Antibody variants against the protein with UniProt accession Q58428

Target sequence: SGGKDINYIEVNYEIKKGSLFPPGFVDCNENISYNDEVVLIKDDTFLGIGRALMSGFEMKKAKHGALVNIRNVKS

Starting antibody Fv, with each chain numbered sequentially: VH: QITLKESGPTLVKPTQTLTLTCSFSGFSLTTSGMGVGWIRQPPGKALEWLALIDYDDFKIHTTSLKTRLTISKDTSKNQVVLTMTNMDPVDTATYYCAREYYDLYSNSTYFDYWGQGTTVTVSS VL: ELVLTQPPSVSAAPGQKVTISCSGSSSNIELNHVSWYQQLPGTAPKLLIYDNNKRPSGIPDRFSGSKSGTSATLGITGLQTGDEADYYCGTYDSIRNGYVFGGGTELTVL

Predicted starting complex, target first:
């Protein structure tokens, strides 16, 4: 709940700055809105920060195109 | 050898529904990453993407024409069908179908093989 | 509506080099991959460049692509009269949730 109230996006790979595409997407908070700041996680580990290019609901259905502009990567 | 060919009426009256069929060979819409898109080009004007349908029956339509467009496939016949309602003289164009390829490794979308196009005139 | 802006026309002499620009935004050119299409007079478009800078089999290396930020560029060296065509950039647009083409550029070889 607490962590689920955050604009999180779960990914399946170690990210870099640029685009998150559908094959790397696992799950997200459906309530993310276009242009929201989002946190990218993998296995409950914070990886970085990005900006949503669509709603979380739309991300779950997308098959093409960048979902998130990844702006900062922890490392 | 990948080929695509458009078929359908060449003359349509305003308000009528246009139905175009794309018949293709050399690939299958059962193959991951494969799709077919429709693009039109009014005389002397730019290309305009209309819609696509992929192997997984995922469909996208250009937003401005979404309520007028329907796209479907018959995988066993290697055919994709585009239907466009309420035709108007401004819809006069050459209509192309093209193979849409989604490269799962690079995450890019592009149209690598095109039909020759079919010219549709909308006039009373 | 046109989302990607290209110059309406460019020209150069045989043997010369030309570049064709394509200007867009973060939702298309910057964060997605760019393709270029060649349309010879009276023919269907043909894929020329994909994935920003890659050539399909059969496209000679005098055709090149690049992008920086929200702009993409098609380069053609060693111009031939057979290169006279319209050139279109294209890319997926994440906000519009669909594919977009540029307005096209008419290349004349003088």
């Amino acid at each position: 709940s607490g962590g689920k109230d955050i604009n999180y996006i779960e990914v399946n790979y170690e990210i870099k700055k640029g685009s998150l595409f559908p094959p790397g997407f696992v799950d997200c908070n459906e309530n993310i809105s276009y242009n929201d700041e989002v946190v990218l996680i993998k296995d409950d580990t914070f990886l970085g920060i990005g900006r949503a290019l669509m709603s979380g609901f739309e991300m779950k259905k997308a098959k093409h195109g960048a979902l998130v502009n990844i702006r900062n990567v922890k490392s | 050898q990948i080929t695509l060919k458009e078929s359908g009426p060449t003359l349509v009256k305003p308000t009528q529904t246009l139905t175009l069929t794309c018949s293709f060979s050399g690939f299958s819409l059962t193959t991951s990453g494969m799709g077919v898109g429709w693009i039109r080009q009014p005389p002397g004007k730019a290309l305009e993407w209309l819609a696509l349908i992929d192997y997984d029956d995922f469909k996208i339509h250009t937003t401005s024409l979404k309520t007028r467009l329907t796209i479907s496939k018959d995988t066993s016949k290697n055919q994709v069908v585009l239907t466009m309602t309420n035709m108007d003289p401004v819809d006069t164009a050459t209509y192309y179908c093209a193979r849409e390829y989604y490269d799962l490794y690079s995450n890019s979308t592009y149209f690598d093989y095109w039909g020759q196009g079919t010219t549709v005139t909308v006039s009373s | 509506e046109l989302v990607l802006t290209q110059p309406p026309s460019v020209s150069a002499a045989p043997g010369q080099k030309v570049t064709i620009s394509c200007s867009g935004s973060s939702s298309n050119i910057e964060l997605n991959h760019v393709s270029w299409y060649q349309q010879l007079p009276g023919t269907a478009p043909k894929l020329l460049i994909y994935d920003n800078n890659k050539r399909p089999s059969g496209i000679p290396d005098r055709f090149s692509g690049s992008k920086s930020g929200t702009s993409a560029t098609l380069g053609i060296t060693g111009l031939q009269t057979g290169d006279e065509a319209d050139y279109y950039c294209g890319t997926y647009d994440s906000i519009r949730n669909g594919y977009v083409f540029g307005g096209g550029t008419e290349l004349t070889v003088l």

All structures and effects on binding described here are computed predictions, and none has been measured.

Q: What happens on changing light-chain serine 94 to alanine in the starting design?

A: Predicted affinity falls sharply, and the starting design remains the incumbent. Ser94, in CDR-L3, rests against target Leu53 and hydrogen-bonds to the backbone of target Ala66. Alanine lacks the hydroxyl, so losing that bond is a plausible cause, although the mutant has no reliable bound structure in which to check.

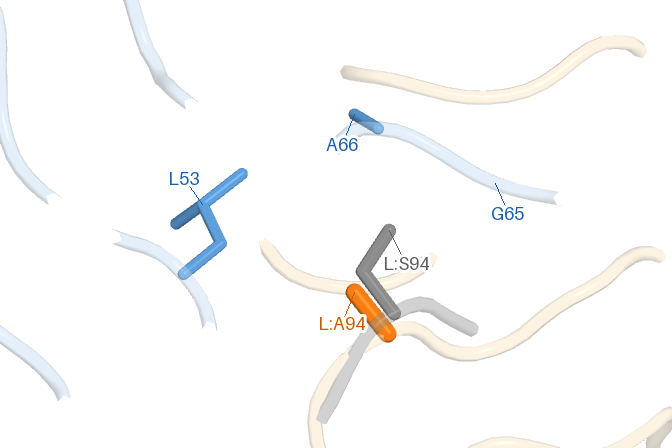
Light-chain serine 94 to alanine, with the old side chain in gray, the new one in orange, and target Leu53, Gly65 and Ala66 in blue. These views use one predicted model apiece and draw its polar contacts as dashes; the discussion ignores those that don't recur across predictions.

Q: What is the effect of changing heavy-chain aspartate 56 to glutamate together with heavy-chain tyrosine 102 to tryptophan?

A: The pair is predicted to be strongly deleterious. In the incumbent, Asp56 in CDR-H2 forms a salt bridge with target Lys63, while Tyr102 in CDR-H3 lies against target Pro23 and His64. Both replacements are larger and may fit poorly, but the mutant cannot be placed with confidence, and their effects cannot be separated.

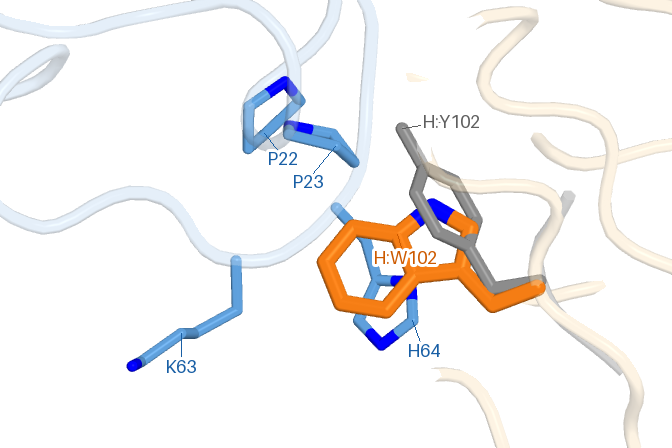
Heavy-chain tyrosine 102 to tryptophan near target Pro22, Pro23, Lys63 and His64, with the old binder laid onto the new pose.

Q: How does changing only heavy-chain tyrosine 102 to phenylalanine fare?

A: Predicted affinity drops steeply. Phenylalanine keeps the ring that meets target Pro23 and His64 and gives up only the hydroxyl, yet no dependable binding pose emerges. This suggests that the hydroxyl matters, though the incumbent's contacts do not show why.

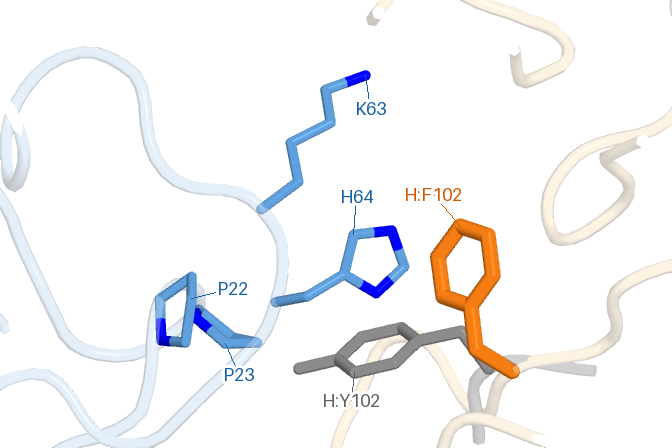
Heavy-chain tyrosine 102 to phenylalanine, beside target Pro22, Pro23, Lys63 and His64.

Q: What follows from changing heavy-chain tyrosine 102 to tryptophan and heavy-chain tyrosine 105 to tryptophan?

A: A large loss of affinity is predicted. Of these CDR-H3 residues, Tyr102 touches target Pro23 and His64, whereas Tyr105 has no consistent target contact. The mutant's placement is uncertain. Its result fits a need for tyrosine at position 102, but the second substitution may also contribute.

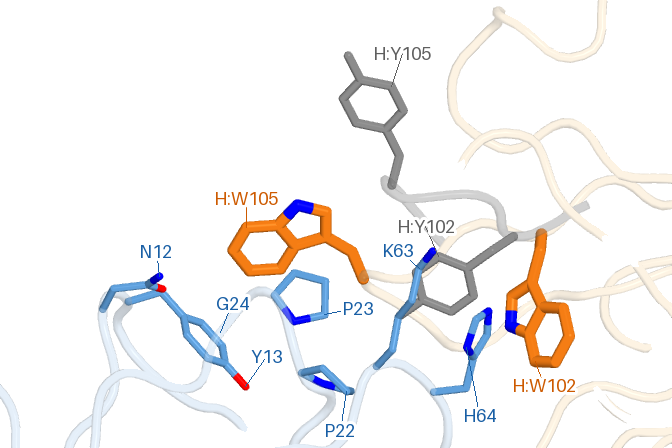
Heavy-chain tyrosines 102 and 105 to tryptophan, with target Asn12, Tyr13, Pro22, Pro23, Gly24, Lys63 and His64.

Q: What about heavy-chain phenylalanine 58 to alanine combined with heavy-chain tyrosine 102 to tryptophan?

A: This mutant is predicted to be highly deleterious. Phe58 in CDR-H2 lies against target Lys63 and His64, and alanine offers far less surface for such packing. The new contacts cannot be read reliably. Every mutant so far that replaces Tyr102 fares badly, so the separate cost of losing Phe58 is unknown.

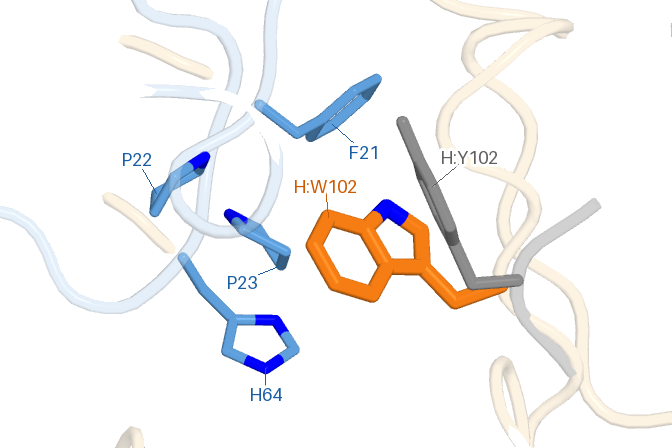
Heavy-chain tyrosine 102 to tryptophan near target Phe21, Pro22, Pro23 and His64, with the old binder superimposed on the new pose.

Q: How does the design respond to changing heavy-chain asparagine 107 to glycine?

A: Predicted affinity rises, and this mutant becomes the incumbent. Asn107 in CDR-H3 sits against target Phe21 and Pro23, which glycine only grazes. Meanwhile, heavy-chain Tyr102 gains packing against target Lys63 and a hydrogen bond to its backbone. Removing the side chain, or adding glycine's flexibility, may let the loop settle where Tyr102 engages better.

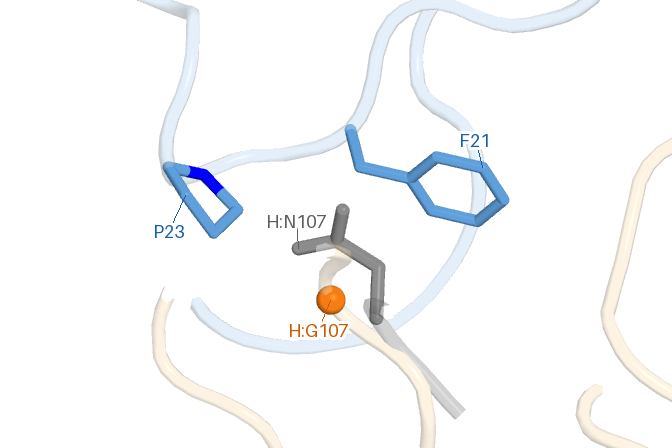
Heavy-chain asparagine 107 to glycine, with target Phe21 and Pro23.

Q: With heavy-chain Gly107 in place, what does changing light-chain tyrosine 92 to methionine do?

A: The substitution is predicted to be deleterious and is not kept. Tyr92 in CDR-L3 lies against target His64 and Gly65. Methionine reaches the same residues, and light-chain Asn32 even gains packing against target Ala66, so the contacts alone do not explain the decline. A flat ring may suit this patch better than a flexible chain.

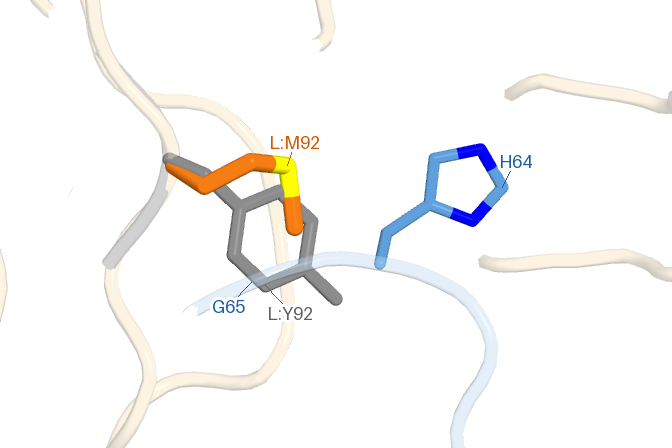
Light-chain tyrosine 92 to methionine, with target His64 and Gly65.

Q: What comes of changing light-chain asparagine 32 to isoleucine?

A: Predicted affinity falls far below the incumbent's. Asn32 in CDR-L1 hydrogen-bonds to the backbone of target Ala66. Isoleucine's branched, nonpolar side chain cannot make that bond, which is a likely explanation, though the modelled complex is too uncertain to confirm it.

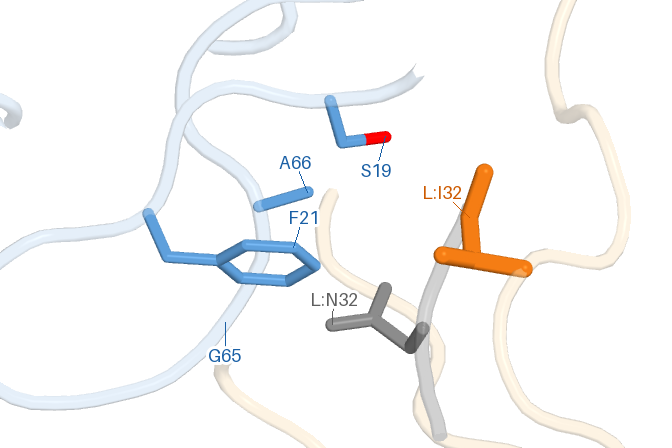
Light-chain asparagine 32 to isoleucine, near target Ser19, Phe21, Gly65 and Ala66.

Q: How does changing heavy-chain serine 106 to isoleucine affect the design?

A: It is predicted to be about neutral, and the incumbent stays. Ser106 in CDR-H3 only brushes target Phe21 and Pro23, and isoleucine makes just a glancing contact with Phe21. Extra hydrophobic surface presumably earns little where it is hardly buried against the target.

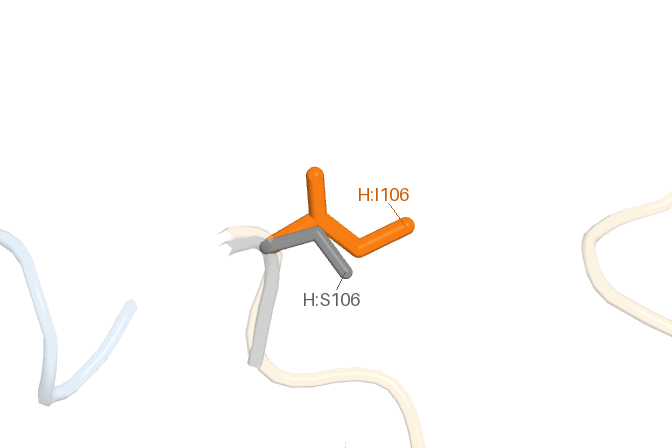
Heavy-chain serine 106 to isoleucine, with no target residue close enough to be drawn.

Q: What is the result of changing light-chain tyrosine 92 to tryptophan?

A: The substitution is predicted to be beneficial, and it joins heavy-chain Gly107 in the new incumbent. Tryptophan covers target His64 and Gly65, just as tyrosine does. Its broader ring may fit more fully over the histidine and the exposed backbone at glycine. That inference matches the predicted order here: tryptophan, then tyrosine, then methionine.

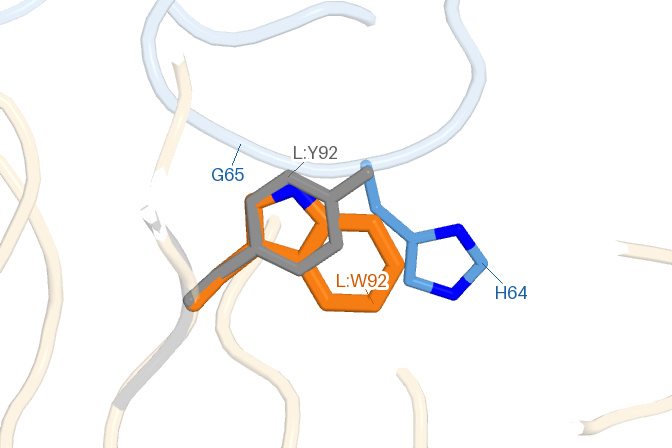
Light-chain tyrosine 92 to tryptophan, with target His64 and Gly65.

Q: What happens on changing both heavy-chain glutamate 100 to threonine and heavy-chain glycine 107 to tryptophan?

A: Predicted affinity slips slightly, so neither is carried forward. Glu100 in CDR-H3 hydrogen-bonds to target His64, which the shorter threonine scarcely reaches. Trp107 packs against target Phe21 and Pro23, where glycine makes little contact. Elsewhere in the heavy chain, Tyr102 loses its packing and backbone hydrogen bond with target Lys63, and Thr109 trades packing against target His64 for a hydrogen bond to it. The gains may nearly offset the losses, but neither substitution's share is isolated.

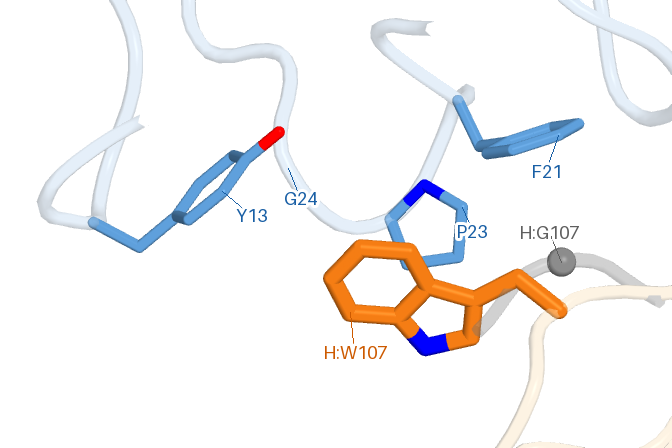
Heavy-chain glycine 107 to tryptophan, with target Tyr13, Phe21, Pro23 and Gly24.

Q: How does heavy-chain threonine 109 to serine fare alongside light-chain histidine 33 to tyrosine?

A: Together they raise predicted affinity, and both pass into the incumbent. Thr109 in CDR-H3 rests against target His64. The smaller serine largely withdraws, while heavy-chain Leu52 in CDR-H2 comes into contact with that histidine. In CDR-L1, Tyr33 meets target Phe21 as His33 does. Tyrosine may be a better partner for that nonpolar ring, or serine may let His64 sit more comfortably, so the credit belongs to the pair.

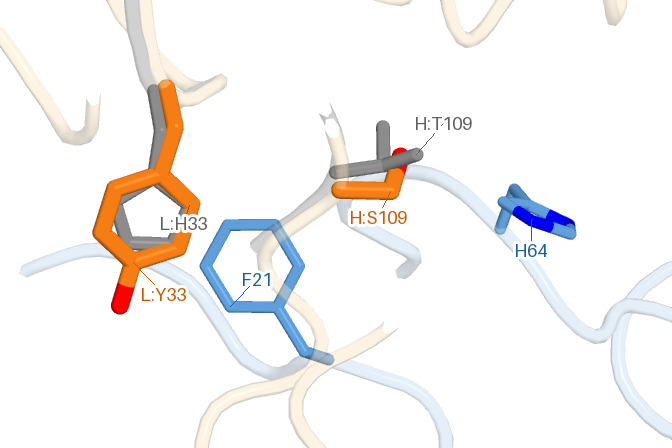
Light-chain histidine 33 to tyrosine and heavy-chain threonine 109 to serine, with target Phe21 and His64.

Q: What follows from changing heavy-chain serine 106 to tyrosine and light-chain serine 94 to leucine?

A: The combination is predicted to be strongly deleterious, and the incumbent stands. Tyr106, like serine, only skims target Phe21 and Pro23. Leu94 keeps contact with target Leu53 and adds Gly65, but loses the hydrogen bond to the Ala66 backbone. Heavy-chain Leu52 and Glu100 stop packing against target His64, and light-chain Ile95 leaves target Tyr34, although heavy-chain Tyr102 gains contact with target Pro23. A need for the Ser94 hydroxyl would fit both this mutant and the alanine one, but Tyr106 may share the blame.

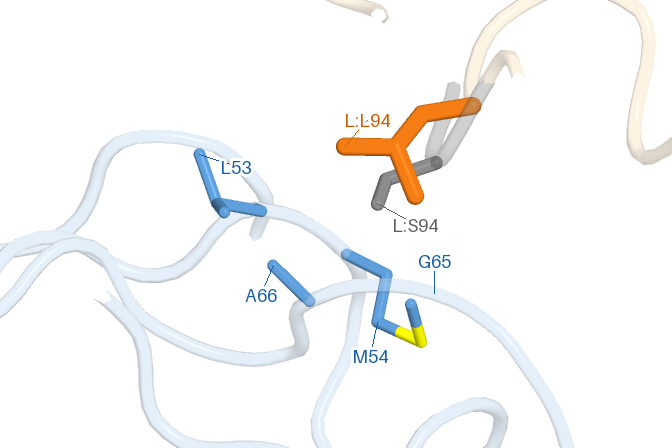
Light-chain serine 94 to leucine, near target Leu53, Met54, Gly65 and Ala66.

Q: What does changing light-chain asparagine 32 to arginine do?

A: Predicted affinity falls by a wide margin. Asn32 hydrogen-bonds to the backbone of target Ala66, and no trustworthy pose is found once arginine replaces it. Arginine can donate hydrogen bonds but is long and charged. Together with the isoleucine result, this suggests that the site needs a compact polar side chain.

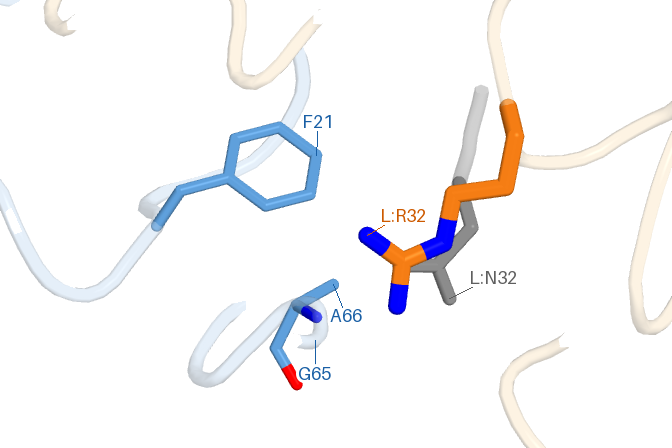
Light-chain asparagine 32 to arginine, near target Phe21, Gly65 and Ala66.

The best design overall carries heavy-chain asparagine 107 to glycine and threonine 109 to serine, with light-chain histidine 33 to tyrosine and tyrosine 92 to tryptophan. Its predicted affinity is far above the starting design's, and its interface is modelled with confidence.

Final sequence: VH: QITLKESGPTLVKPTQTLTLTCSFSGFSLTTSGMGVGWIRQPPGKALEWLALIDYDDFKIHTTSLKTRLTISKDTSKNQVVLTMTNMDPVDTATYYCAREYYDLYSGSSYFDYWGQGTTVTVSS VL: ELVLTQPPSVSAAPGQKVTISCSGSSSNIELNYVSWYQQLPGTAPKLLIYDNNKRPSGIPDRFSGSKSGTSATLGITGLQTGDEADYYCGTWDSIRNGYVFGGGTELTVL

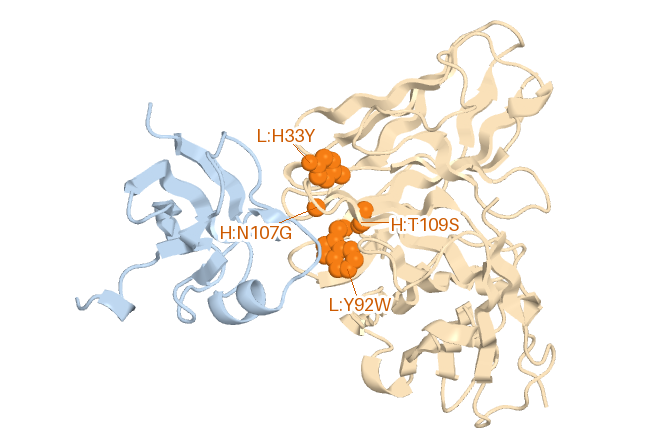
The whole final complex, with the target in pale blue, the binder in pale orange, and side chains that differ from the start as orange spheres.

The predictions favor a binder that surrounds the target loop from Lys63 to Ala66. Acidic heavy-chain Asp54 and Asp56 form salt bridges with target Lys63, while heavy-chain Phe58 and Tyr102 lie against both Lys63 and His64, with Tyr102 also bonding to the lysine's backbone. Target His64 is further held by heavy-chain Leu52, a hydrogen bond from heavy-chain Glu100, and a broad aromatic ring at light-chain position 92. Small polar side chains, light-chain Asn32 and Ser94, suit the backbone of target Ala66.

Around this core, light-chain Leu31 meets target Ser19, Leu53 and Asn69, and light-chain Ile95 meets target Tyr34. The predictions favor glycine at heavy-chain position 107, and light-chain Tyr33 against target Phe21 when paired with heavy-chain Ser109. They argue against replacing heavy-chain Tyr102, light-chain Asn32 or light-chain Ser94, or giving up the ring at light-chain position 92, and they show no reward for added bulk at heavy-chain position 106.